Designing a minibinder against a chagasin-domain protein from Microbacterium

The surface we are covering is a stretch of β-strands dotted with arginines, beside loops rich in proline and glycine. It belongs to a proteinase inhibitor I42 chagasin domain-containing protein from Microbacterium, and our binder is a three-helix protein of 77 residues. All the structures and binding effects here are model predictions, not experimental findings.

The target sequence: MSSSDLPSELDLVIGERFRAPITGAGGQGYRWLATVTGDADAVDVQTVGIPPAGDPPGQGSFARELRIVGRAPGVAVIDLALTHAGGRVRERLRLTVRVR

The starting binder: SNEFEKLLDKLIKVYIEFVKKAGEDPEKSDGIISLKNIKKNYIKAKEKGIPGAKEIYSKYFKELKELYKELKELLAQ

Predicted starting complex, target first:
Amino acid sequence: MSSSDLPSELDLVIGERFRAPITGAGGQGYRWLATVTGDADAVDVQTVGIPPAGDPPGQGSFARELRIVGRAPGVAVIDLALTHAGGRVRERLRLTVRVR
Amino acid sequence: SNEFEKLLDKLIKVYIEFVKKAGEDPEKSDGIISLKNIKKNYIKAKEKGIPGAKEIYSKYFKELKELYKELKELLAQ
Repeated sequence: MSSSDLPSELDLVIGERFRAPITGAGGQGYRWLATVTGDADAVDVQTVGIPPAGDPPGQGSFARELRIVGRAPGVAVIDLALTHAGGRVRERLRLTVRVR
Repeated sequence: SNEFEKLLDKLIKVYIEFVKKAGEDPEKSDGIISLKNIKKNYIKAKEKGIPGAKEIYSKYFKELKELYKELKELLAQ
């Protein structure tokens, strides 16, 4: 029994942090590009690599962590696209973040 | 070899700064724990022979360099 899906909507208080694992594919040339619309100043959005703890060969790319911080009251829409240098998008995520 | 260990040392330092800037405990950071383990395993592999160390170097060096650049950019914000 498990649930690991990223929420499509998120409520934050100013200063509150949200973190979630997201796909790592840097070894295949993909990176997450973030676009924030609506009240873009309401949030800070980052992704960061997490090196693997072990060393099993062939485990692929570093895991990634999505980090969101509420900064000001408002509603922001975060679009994340896992994008290759050639422009191909492999995965999209969208979150609506309501900050109070 | 020496270049890889120097990169890991720099990377651990900047990852600690990133975690502290985010208001989090470096001792509980999966990223920092992982980097320290990679360094430990690399040194252990060097003591056992070059093939193991070369494998770890080849697997991680490029991505660790990219992570270092990423963290430096995040800290500059």

Each mutant is compared with the incumbent, the best design so far.

We begin with N41Q in the binder's second helix, and predicted binding is reduced. The asparagine only grazes target D55, and the longer glutamine finds no lasting partner. New contacts appear along the third helix, so the contacts alone do not explain the decline.

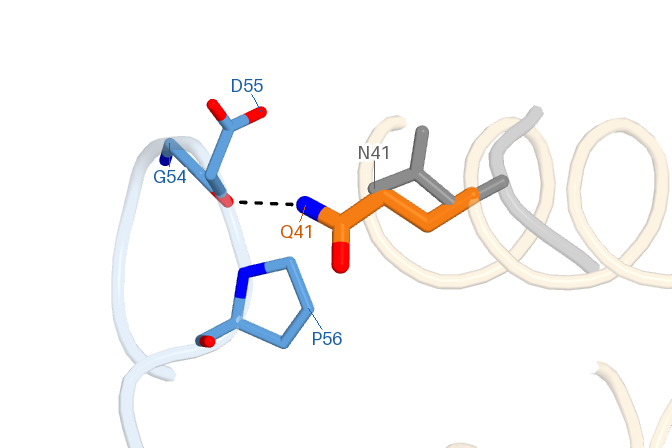
Binder mutation N41Q near target G54, D55 and P56, with the old side chain gray, the new one orange and target residues blue. The close-ups each come from a single predicted structure, whose polar contacts are dashed; the text goes by what most predictions agree on, which may be fewer bonds.

D30S, in the same helix, also ranks lower. Aspartate and serine both just brush target I50, and binder Y15 gains contact with target P51. Perhaps the aspartate helps stabilize the start of its helix, as aspartates often do.

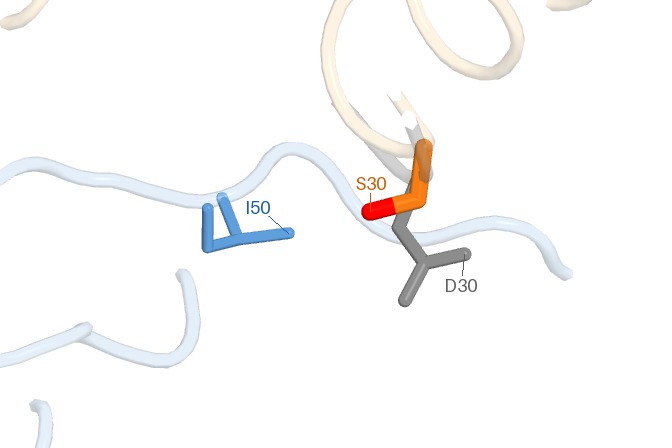
Binder mutation D30S beside target I50.

In the first helix, A22F is expected to reduce affinity. The binder's backbone hydrogen bond to target R17 survives, and the new ring lies against target R67 and V69. But binder E70 loses its hydrogen bond to the backbone of target G49, which suggests that the extra bulk shifts how the binder sits.

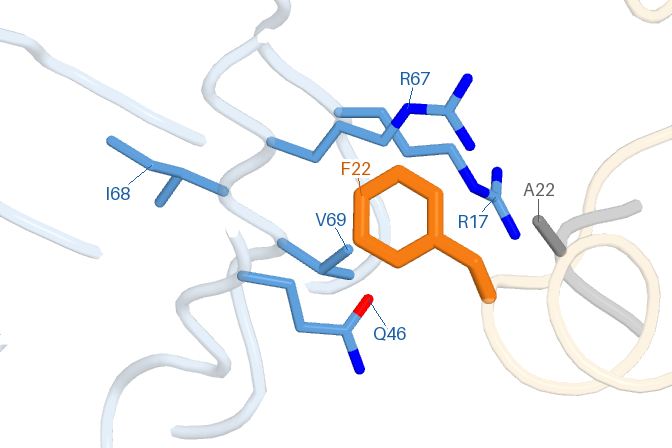
Binder mutation A22F with target R17, R67 and V69.

With F18N, the modelled interaction gets far weaker. The phenylalanine, also in the first helix, rests on target V48 and R67, whereas the asparagine mutant cannot be placed reliably. A small polar amide is probably a poor cover for a valine and an arginine's hydrocarbon stem.

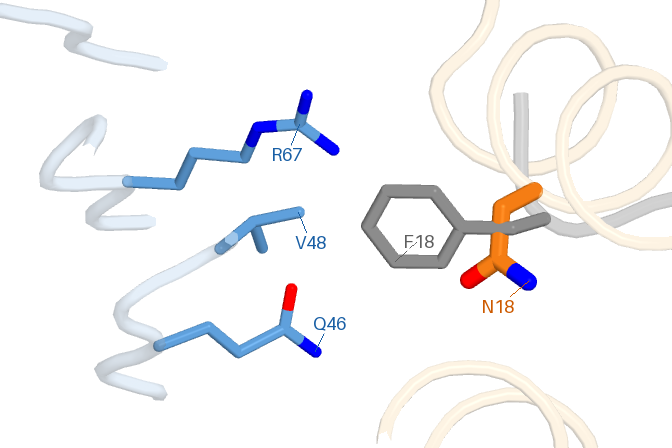
Binder mutation F18N with target Q46, V48 and R67.

F18L keeps that position hydrophobic, and it ranks far lower too. Leucine gives up the ring's contacts and merely skims target Q46. Binder Y15 now reaches target V48 and binder E73 pairs with target R31, but binder E24 loses its salt bridge to target R67, and binder E70 its bond to target G49. The ring's size and flat shape seem to matter.

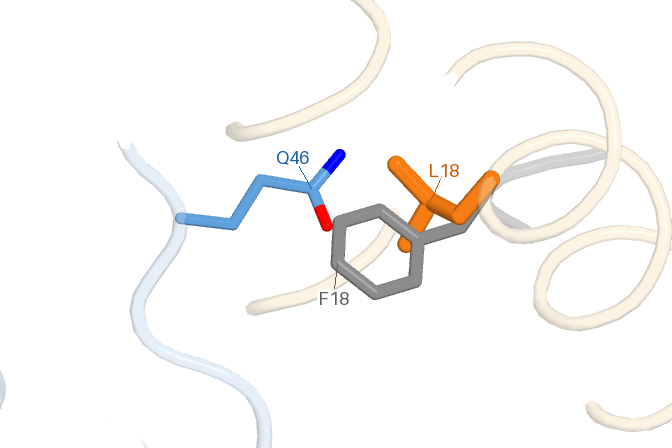
Binder mutation F18L near target Q46, with the old binder laid onto the new pose.

In the third helix, E70W is expected to reduce affinity sharply. The glutamate forms a salt bridge with target R64 as well as its hydrogen bond to target G49. With tryptophan, no convincing complex emerges, plausibly because a bulky, neutral ring replaces a charge suited to the arginine.

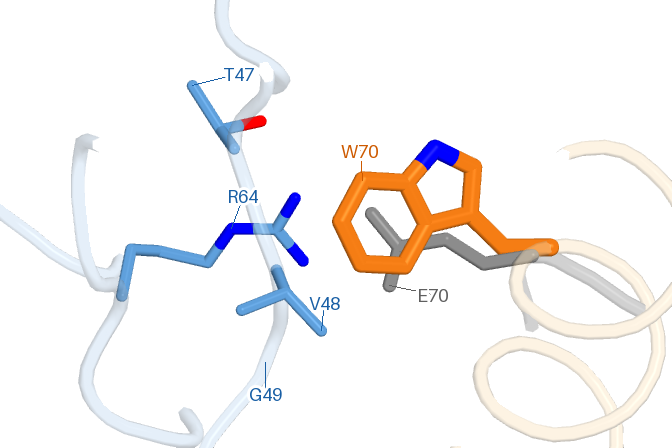
Binder mutation E70W with target V48, G49 and R64, the mutant laid onto the earlier design's pose.

For G31V in the second helix, predicted binding is greatly reduced. The glycine lies lightly against target I50 and P51, and with valine the binder's position becomes uncertain. A branched side chain probably has no room where the helix passes this loop.

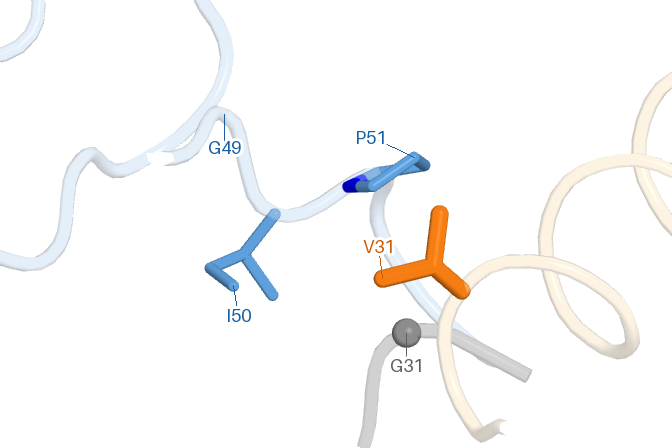
Binder mutation G31V beside target G49, I50 and P51.

L67V, in the third helix, is expected to enhance affinity. Leucine touches target G49, P51 and F62; the shorter valine keeps G49 and F62, while binder Y15 takes up P51. Binder Y60 gains target P56, and binder K62 bonds to the backbone of target G27, although binder E70 lets go of target G49. The smaller side chain may let the helices settle more comfortably, though some of these contacts also appear in lower-ranked mutants. We carry L67V forward.

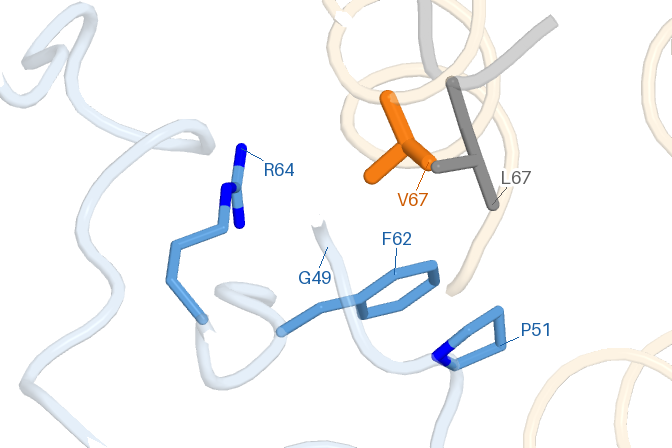
Binder mutation L67V with target G49, P51 and F62.

Adding S34G in the second helix, the modelled interaction gets stronger. Serine sits against target P51 and hydrogen-bonds to its backbone, while glycine only brushes target P51, P52 and A53. Binder N37 now bonds to the backbone of target A53, binder E70 regains target G49, and binder L74 gains target V48. Binder Y60 loses a hydrogen bond to target G54, and binder E66 a salt bridge to target R31. Removing the side chain may let the loop nestle against the helix. L67V/S34G is now the incumbent.

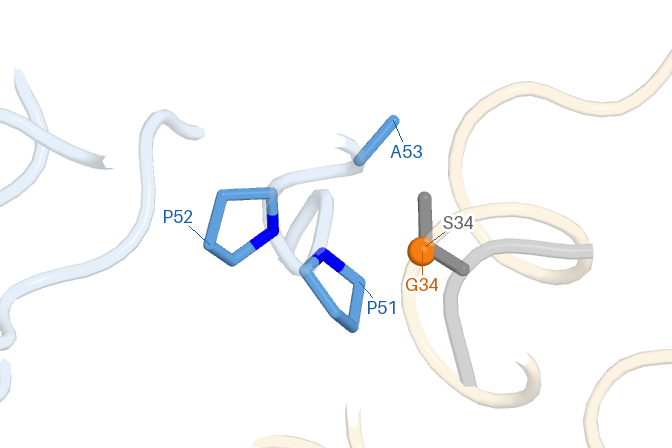
Binder mutation S34G beside target P51, P52 and A53.

E55K leaves predicted binding essentially unchanged. Neither side chain at this third-helix position keeps contact with the target, which may be why reversing the charge is tolerated. Binder K59 gains a bond to the backbone of target P56, without evident benefit.

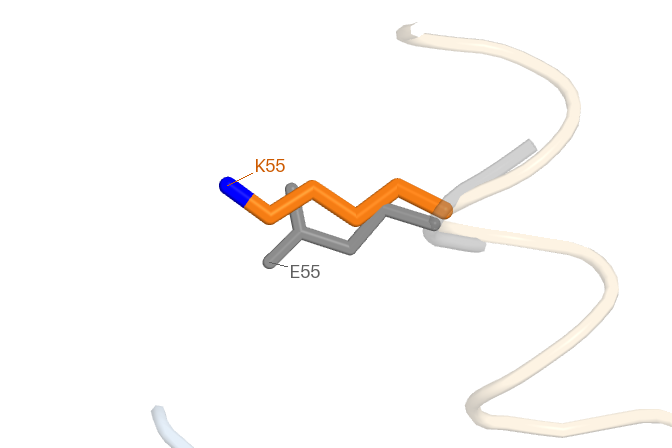
Binder mutation E55K, with no target residue close enough to draw.

We return to F18L, now on the updated incumbent, and it ranks far lower. Phenylalanine still covers target V48 and R67, and the leucine mutant has no dependable placement. The mutations we have kept apparently do not relieve the need for the ring.

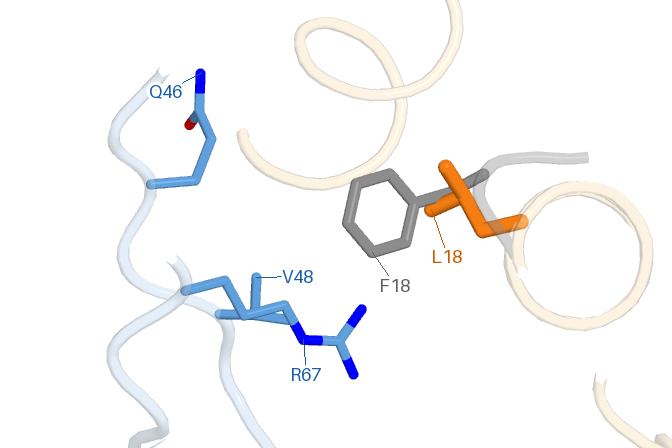
Binder mutation F18L with target Q46, V48 and R67.

With S58D in the third helix, the modelled interaction stays about the same. Neither serine nor aspartate engages the target. Elsewhere, binder I38 meets target F62 and binder K59 bonds to target P56, but we keep the incumbent.

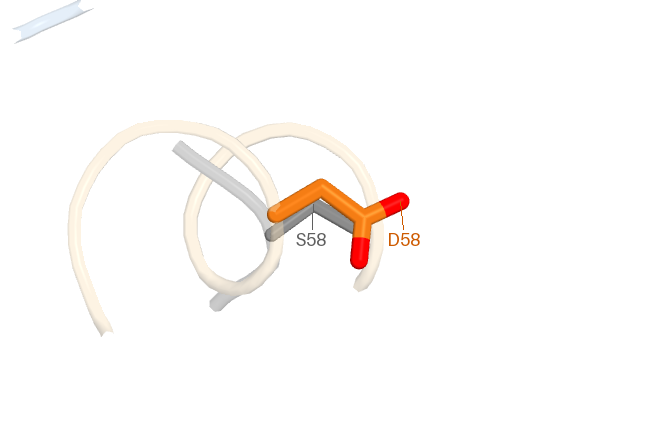
Binder mutation S58D, with no target residue within drawing range.

N41Q comes up again, and this time it ranks about level. Here the asparagine has no steady partner, and glutamine just grazes target G54. The position seems peripheral, with an effect that depends on the rest of the design.

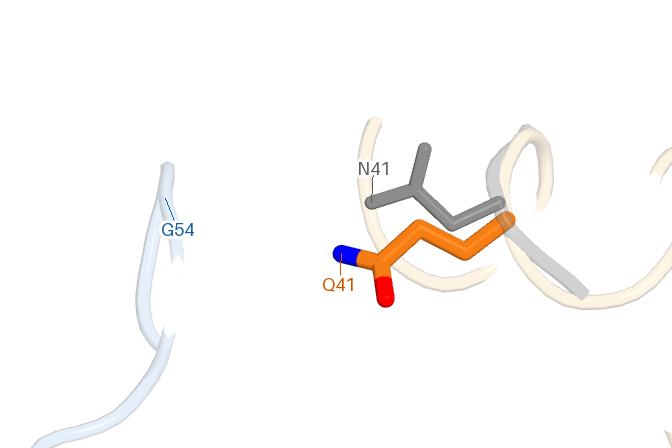
Binder mutation N41Q near target G54.

E73D, late in the third helix, is expected to leave affinity much as it is. Glutamate forms a salt bridge with target R31, which the shorter aspartate does not maintain. That pairing probably contributes little, as is common for exposed salt bridges.

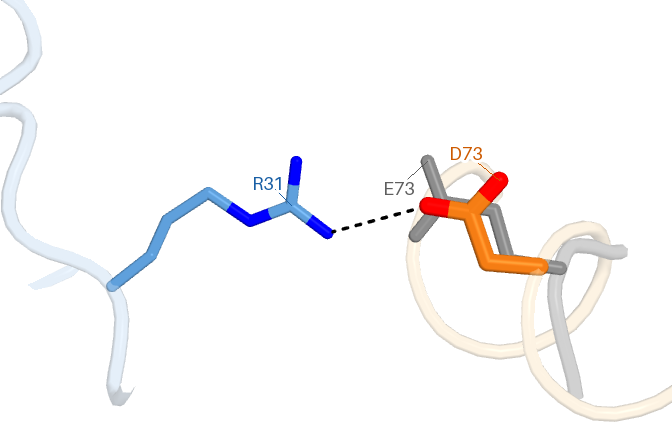
Binder mutation E73D near target R31.

Next door, L74I leaves predicted binding about unchanged. Leucine contacts target Q46 and V48, and isoleucine keeps only Q46. Binder K62 loses target G27 and binder E73 loses target R31, while binder K59 gains its bond to target P56. This edge seems to accept either hydrophobic shape.

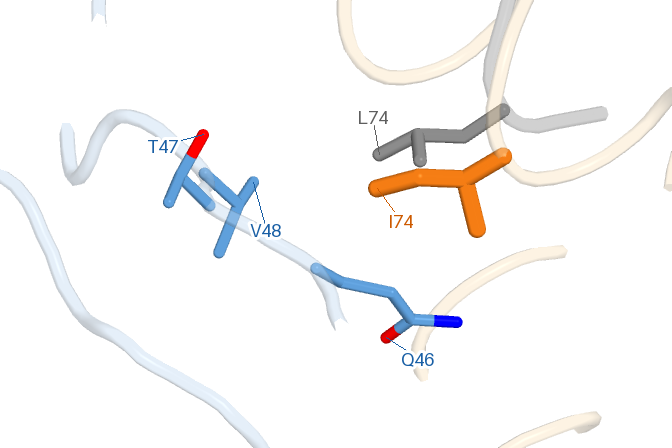
Binder mutation L74I with target Q46, T47 and V48.

With L35D in the second helix, the modelled interaction becomes much weaker. Leucine leans on the ring of target P51, and the aspartate mutant yields no trustworthy complex. Burying a charge against proline is likely costly, and it may also disturb the binder's own core.

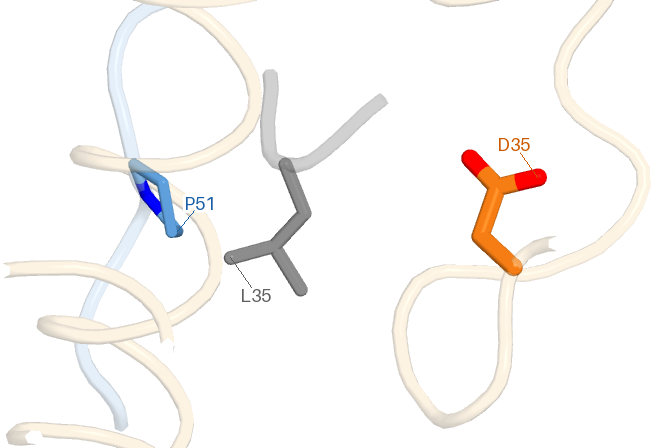
Binder mutation L35D beside target P51, the mutant laid onto the earlier design's pose.

The best design overall is S34G/L67V, which ranks far above the start and has a confidently predicted interface.

Its sequence: SNEFEKLLDKLIKVYIEFVKKAGEDPEKSDGIIGLKNIKKNYIKAKEKGIPGAKEIYSKYFKELKEVYKELKELLAQ

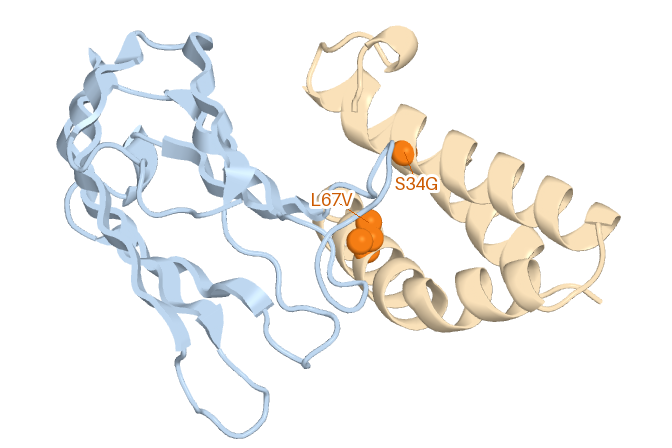
The final complex, with the target pale blue, the binder pale orange and the changed positions, 34 and 67, as orange spheres.

So what does this target want? On the strands, the predictions favor an aromatic ring at binder position 18, over target V48 and R67, and a glutamate at binder position 70, facing target R64. Binder E24 also pairs with target R17, R19 and R67, and binder Y15, Y60, E63 and L64 grip the region around target P51 and F62, though none of these is tested by mutation.

Along the proline-rich loop, the predictions favor a close, lean fit: glycine at binder positions 31 and 34, hydrophobic leucine at 35, and valine over leucine at 67. Binder positions 55, 58, 73 and 74 tolerate the substitutions tried. The things to avoid are losing the ring at binder position 18, adding bulk at 22, 31 or 70, replacing the aspartate at 30 with serine, and putting a charge at 35 against target P51.